User: The target is a helix-turn-helix transcriptional regulator from Actinomycetes, possibly a single domain of it: MTLMDTMTRPTLTRRERVVLARLDEEVTLEEIARELYVTRNTVKSQVRSVYRKLGISSRAEAVRAAKGLDLR

The starting binder is a nanobody, numbered sequentially along its chain: QVQLQESGGGLVQAGGSLRLSCAASGSIGIIFSMGWYRQAPGKQRELVAAIYGKDVILYANSVKGRFTISRDNAANTVYLQMNSLKPEDTAVYYCNVRLIDLGYRIYQYWGQGTQVTVSS

The two are predicted to dock like this:
């Protein structure tokens, strides 16, 4: 059922991919926000959304996921 | 649709070894991660090991040095070699596969689970 499957499946947005690509084990959300010219709250919201969409719960998983997706 | 088939579980004495496998079949797209989670009675499901992309691996701290995850890309199969097993490793082990398409939609699949029981 491709239509129903498409409507319920999460999609990583461009901004989410950009934020995910910047995550590493030691970077702060404030550092990412400065690099991207957005607020820390914006970055925090994007990170929360990425975790939900990928079904992950740790920074270590997120860092590996970014590498596996070959994001810039 | 993707179906996952886990195998290789069972009963083993402490100190022993088991090898789990999980074969993915069906309409296989681009696999961005394959791995293993486990759930013991009364506990939350936890990550054991996963491979992201080609070769980026994460292990739970409790299994590092004892478990090894590997993949056969041609067969869309992931393996977990479990050595030096302890009673604390007793759990149902679930295969997990995440796919991504060109539109960056995420598809997640779980196996039915395979029991691993480690006796003292």
């Amino acid at each position: 059922m491709t239509l129903m499957d498409t409507m319920t499946r999460p999609t990583l947005t461009r901004r989410e991919r950009v934020v995910l690509a910047r995550l590493d084990e030691e970077v702060t959300l404030e550092e990412i926000a400065r690099e991207l010219y957005v607020t820390r709250n914006t970055v925090k919201s994007q990170v929360r959304s990425v975790y939900r969409k990928l079904g992950i719960s740790s920074r270590a998983e997120a860092v590996r996921a970014a590498k596996g997706l070959d994001l810039r | 649709q993707v179906q996952l088939q886990e195998s290789g579980g069972g009963l083993v004495q402490a100190g022993g070894s088991l090898r789990l496998s999980c074969a993915a079949s069906g309409s296989i797209g681009i696999i961005f991660s394959m791995g293993w989670y486990r759930q013991a009675p009364g506990k939350q499901r936890e990550l054991v090991a996963a491979i992201y992309g080609k070769d980026v691996i994460l292990y739970a701290n409790s299994v590092k040095g004892r478990f090894t995850i590997s993949r056969d890309n041609a067969a869309n199969t992931v393996y977990l070699q479990m050595n030096s097993l302890k009673p604390e490793d007793t759990a149902v082990y679930y295969c997990n596969v995440r796919l991504i398409d060109l539109g960056y939609r995420i598809y997640q699949y779980w196996g039915q689970g395979t029991q691993v029981t480690v006796s003292s």

Reply: Every structure and binding outcome here comes from prediction rather than measurement.

User: For the binder's Y52→I mutant, which way does predicted binding move?

Reply: Downward: predicted binding deteriorates. In the baseline, which for now is the starting design, Y52 in CDR2 rests against the target's helical residues R64 and A65. With isoleucine, the complex cannot be modelled reliably. A flat ring probably covers the arginine's long side chain better than a short, branched group can. Y52 stays.

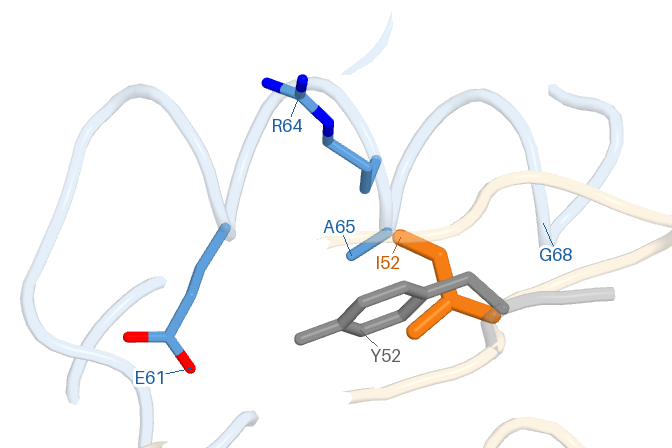
Y52→I is overlaid on the baseline pose near target E61, R64, A65 and G68, with the old side chain gray, the new one orange and target residues blue. The close-ups each come from a single predicted structure, whose polar contacts are dashed; a bond that most other predictions lack is treated as absent in the text.

User: How would Y52→F change engagement with the target?

Reply: Predicted engagement is essentially unchanged. Phenylalanine keeps the contacts with target R64 and A65 and also touches E61. Since it lacks only tyrosine's hydroxyl, the ring appears to be what matters here. With no clear gain, the baseline keeps Y52.

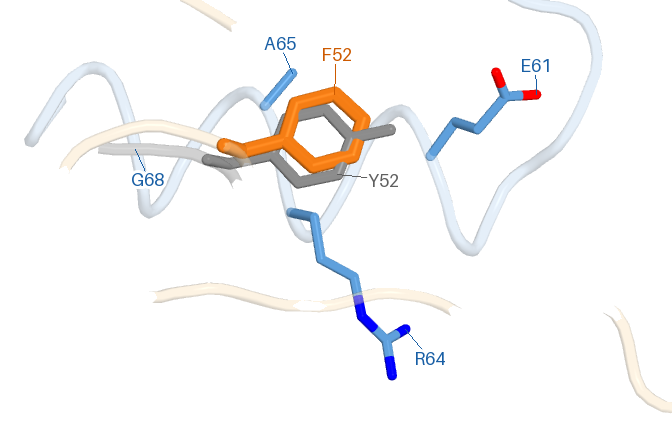
Y52→F is shown beside target E61, R64, A65 and G68.

User: What is the expected effect of F32→L?

Reply: It is expected to diminish binding sharply. The binder's F32, in CDR1, sits on a hydrophobic patch formed by target L54, A65 and L69, and the leucine mutant yields no dependable binding arrangement. Leucine is also nonpolar, so the loss probably reflects the size and shape of the ring. F32 is retained.

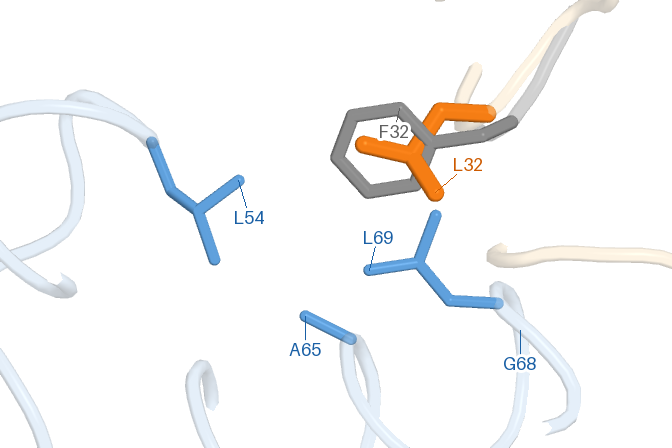
F32→L is superimposed on the baseline pose among target L54, A65, G68 and L69.

User: Is Q108→M an upgrade over the baseline?

Reply: Yes, it's a predicted upgrade. The binder's Q108, in CDR3, only grazes target L54, while methionine brushes both L54 and G55. Trading a polar amide for a flexible, nonpolar side chain may suit the edge of the hydrophobic patch, though such light contacts explain little. M108 enters the baseline.

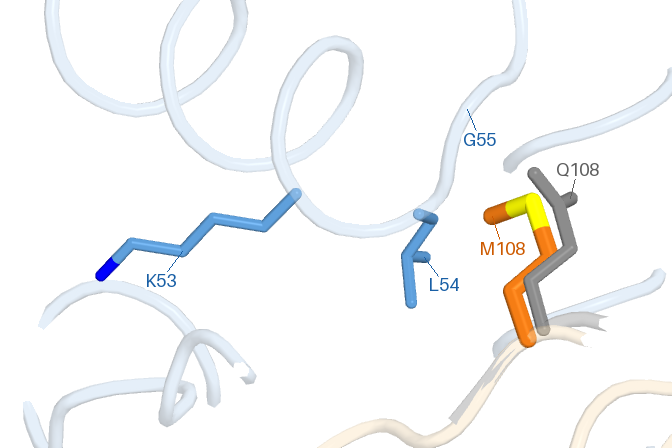
Q108→M is shown next to target K53, L54 and G55.

User: Which direction does binding take with L58→S?

Reply: Predicted binding drops steeply. The binder's L58, in CDR2, lies against target A60, E61 and R64, and with serine no convincing complex emerges. Glutamate and arginine have charged tips but nonpolar stems, which a leucine can cover. Serine is probably too small and polar for that job, and L58 remains.

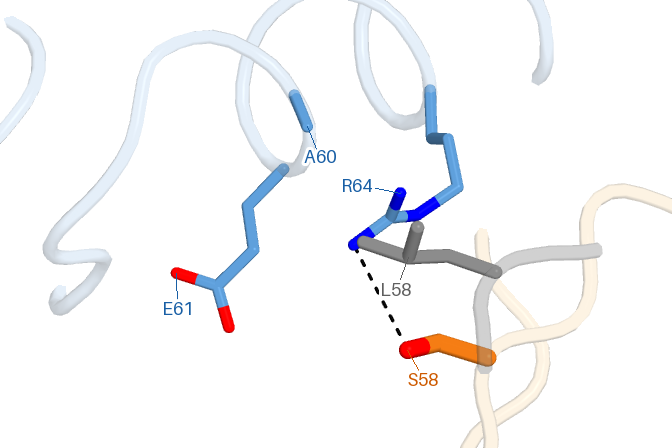
L58→S is shown facing target A60, E61 and R64.

User: How would Y104→G alter the binder's engagement?

Reply: It greatly weakens predicted engagement. In CDR3, Y104 forms a backbone-to-backbone hydrogen bond with target L12 and lays its ring against R17. The glycine mutant has no trustworthy modelled pose. Glycine could in principle make the same hydrogen bond, but it removes the ring and likely loosens the loop. The baseline is unchanged.

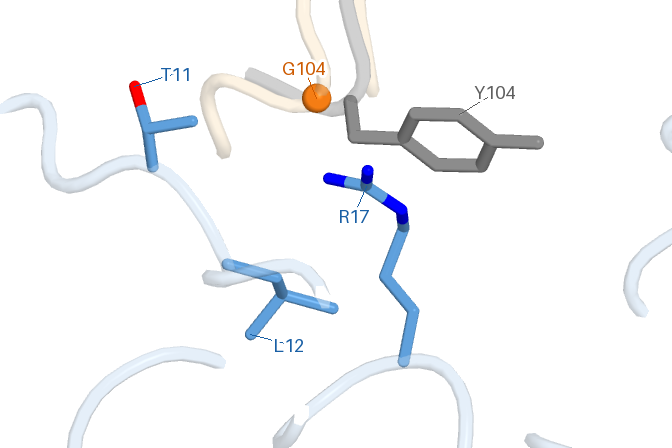
Y104→G is shown near target T11, L12 and R17.

User: What effect should I expect from L58→F?

Reply: It is expected to reduce binding. Phenylalanine keeps leucine's contact with target R64 but loses A60 and E61.

The change also spreads. The binder's framework residues Y37 and L47 lose, respectively, a hydrogen bond and a packing contact with target E61, and Y52 leaves target A65. In exchange, binder F32 reaches target G68, while Y52 touches E61 and binder R98 forms a salt bridge with it. The larger ring seems to force a rearrangement that costs more than it returns, so L58 stays.

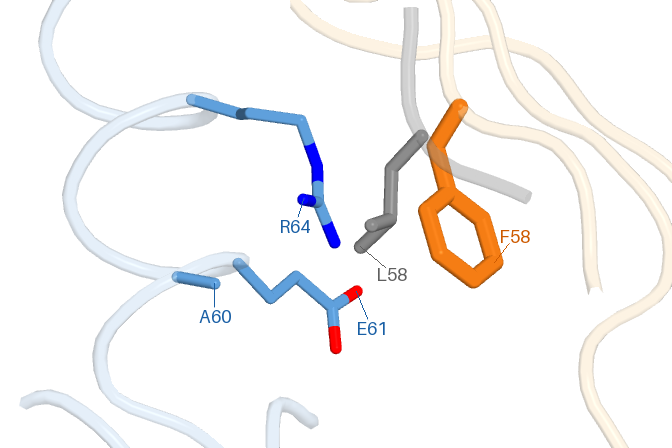
L58→F is shown beside target A60, E61 and R64.

User: Does I100→W improve on the baseline?

Reply: No, it's a large predicted downgrade. The binder's I100, in CDR3, makes a nonpolar contact with target L69. With tryptophan, the binder finds no reliable placement, suggesting that there is too little room for its double ring. The replacement is dropped.

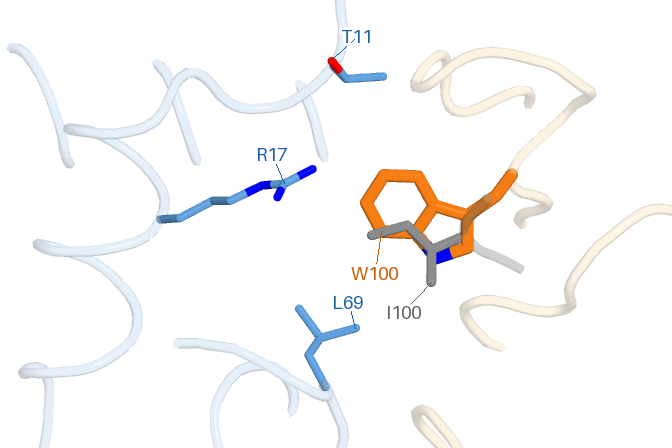
I100→W is shown with target T11, R17 and L69.

User: For Y104→W, which way does binding go?

Reply: Upward: predicted binding improves greatly. Tryptophan preserves tyrosine's backbone hydrogen bond to target L12 and its contact with R17, and adds packing against L12, L69 and L71. The broader ring appears to bridge the leucines of the target's early loop and its C-terminal end, burying more nonpolar surface. Together with the glycine result, this suggests that the site rewards a large aromatic group. W104 joins M108 in the baseline.

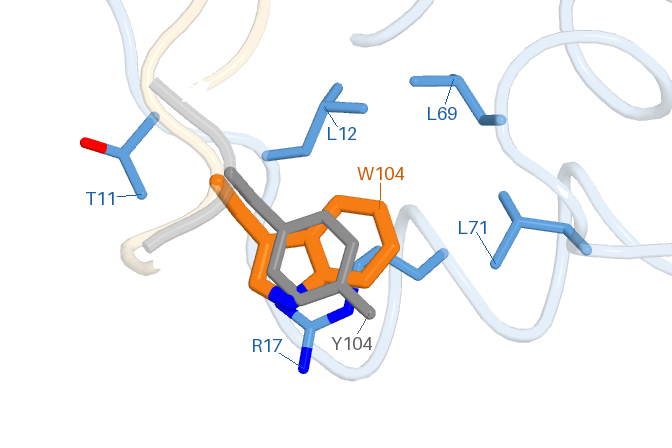
Y104→W is shown among target T11, L12, R17, L69 and L71.

User: What would F32→Y do to engagement?

Reply: It weakens engagement in the predictions. In the current baseline, binder F32 contacts target L54 and L69, whereas tyrosine holds only L69. The added hydroxyl may be awkward in this nonpolar patch and shift the ring away from L54. Phenylalanine and tyrosine are thus nearly interchangeable at binder position 52, but not here. F32 is kept.

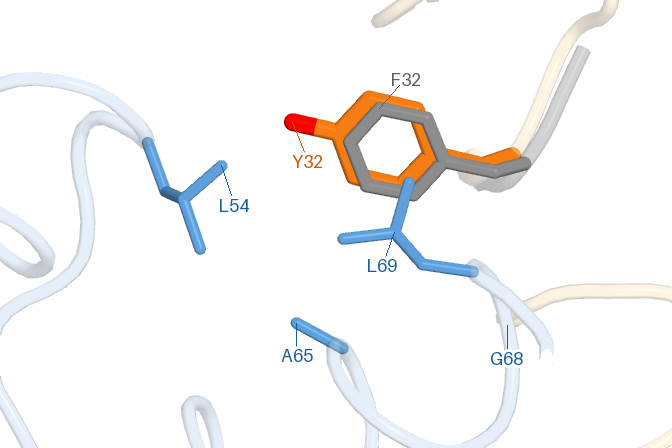
F32→Y is shown against target L54, A65, G68 and L69.

User: What is the expected effect of I106→Y?

Reply: Binding is expected to fall markedly. The binder's I106, in CDR3, hydrogen-bonds backbone to backbone with target P10, while its side chain nestles against L12 and L54. The tyrosine mutant gives no credible complex. A long ring with a polar tip probably fits poorly between these leucines and may disturb the backbone pairing too. I106 stays.

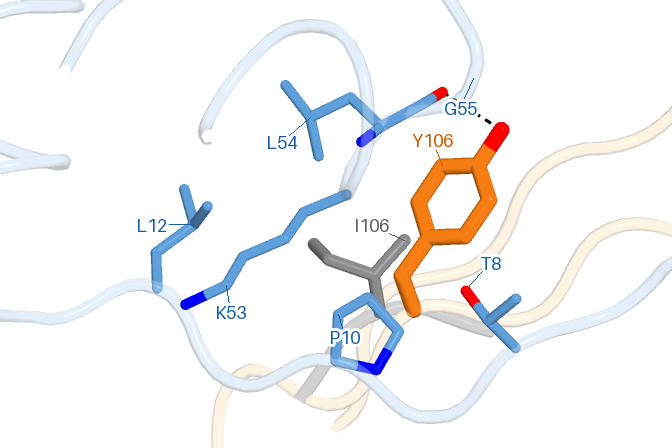
I106→Y is shown near target T8, P10, L12, K53, L54 and G55.

User: Is Y52→K a step up from the baseline?

Reply: No, it's a big step down in predicted binding. Tyrosine's contacts with target R64 and A65 give way to a complex that cannot be modelled with confidence. Lysine might seem a partner for the nearby target E61, but it removes the ring and brings a positive charge close to R64. That could explain why it fares so poorly when phenylalanine is tolerated. Y52 remains.

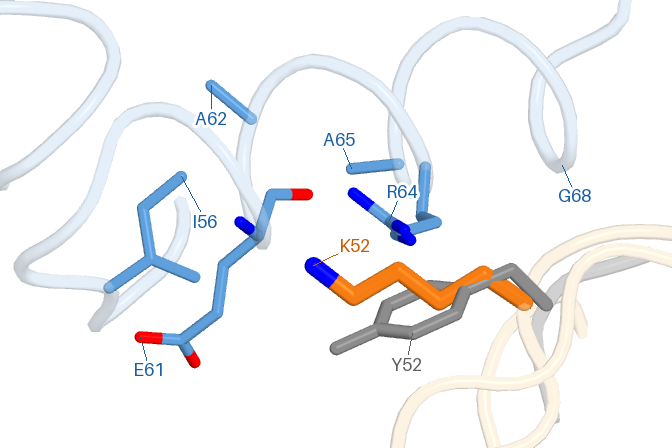
Y52→K is laid onto the baseline pose near target I56, E61, A62, R64, A65 and G68.

User: In which direction does I106→W move binding?

Reply: Far downward, according to the prediction. Isoleucine pairs its backbone with target P10 and fits against L12 and L54, but tryptophan leaves the binder without a dependable pose. Both aromatic replacements here fare badly, which points to bulk as the shared problem. The baseline keeps I106.

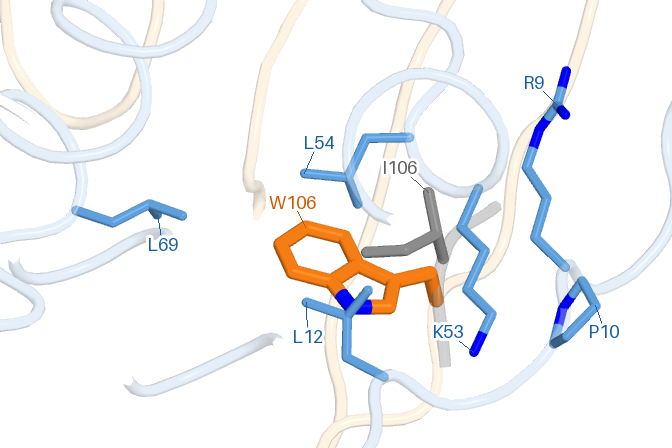
I106→W is shown with target R9, P10, L12, K53, L54 and L69.

User: How would I100→V affect engagement?

Reply: It strengthens predicted engagement. Valine touches target L69 just as isoleucine does, so the contacts alone do not explain the gain. Being one carbon smaller, it may sit more easily in a tight space, which would also fit the tryptophan result at this position. V100 is carried forward with W104 and M108.

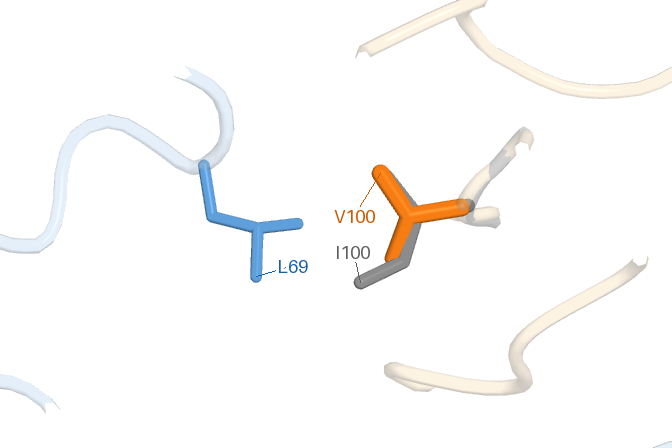
I100→V is shown beside target L69.

User: What is the expected effect of F32→L on this updated baseline?

Reply: It is expected to diminish binding severely, as it does in the starting design. Here the contacts can be compared: phenylalanine touches target L54 and L69, while leucine touches A65 and L69. The binder's I57 also loses its backbone hydrogen bond to target R64. Leucine and tyrosine both give up L54, suggesting that reaching it is part of phenylalanine's value. F32 stays.

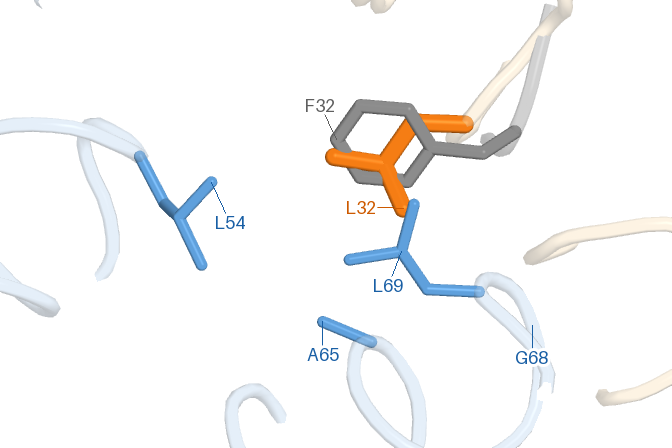
F32→L is shown among target L54, A65, G68 and L69.

User: Is G53→L an upgrade?

Reply: No, it's a major predicted downgrade. The binder's G53, in CDR2, only skims target G68. Leucine makes fuller contact with that residue, and binder K54 gains a salt bridge to target D70, so the added contacts do not account for the loss. Glycine may permit a loop shape or a close approach that leucine strains. G53 is retained.

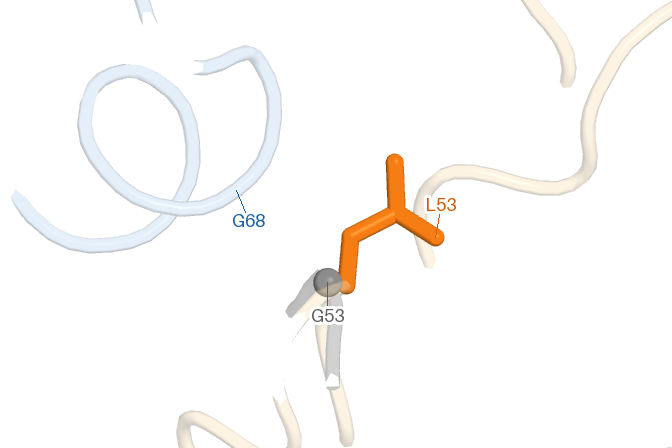
G53→L is shown next to target G68.

User: Which design is best overall?

Reply: The design carrying I100→V + Y104→W + Q108→M, all in CDR3. It is predicted to bind far better than the starting nanobody, with a confidently modelled interface, and Y104→W gives the largest step. Its sequence is: QVQLQESGGGLVQAGGSLRLSCAASGSIGIIFSMGWYRQAPGKQRELVAAIYGKDVILYANSVKGRFTISRDNAANTVYLQMNSLKPEDTAVYYCNVRLVDLGWRIYMYWGQGTQVTVSS

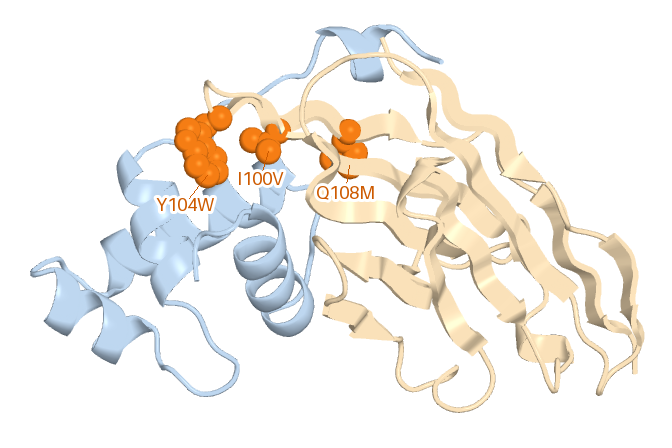
The whole final complex is shown with the target pale blue, the binder pale orange and the side chains that differ from the start as orange spheres.

User: What does this target want from a binder?

Reply: The predictions favor closely fitted nonpolar side chains on the target's leucines. At binder position 104, that means a broad tryptophan spanning target L12, R17, L69 and L71. Position 32 prefers phenylalanine against target L54 and L69. Positions 100 and 106 suit compact aliphatic residues, valine and isoleucine respectively, and methionine suits 108, near target G55.

Along the target helix bearing A60, E61, R64 and A65, the predictions favor tyrosine or phenylalanine at binder position 52 and leucine at 58, with glycine kept at 53.

Hydrogen bonds frame this packing. The backbones of binder W104 and I106 pair with target L12 and P10. Binder Y37 bonds to target E61, binder I57 through its backbone to R64, and binder R98 to the backbone of L54 and G55, although Y37, I57 and R98 are not themselves tested by replacement.

The changes to avoid are bulky rings at binder positions 58, 100 and 106, loss of the ring at 32, 52 or 104, a hydroxyl on the ring at 32, serine at 58 and leucine at 53. An extra contact or salt bridge does not by itself improve predicted binding, and the fit of each side chain appears to matter more.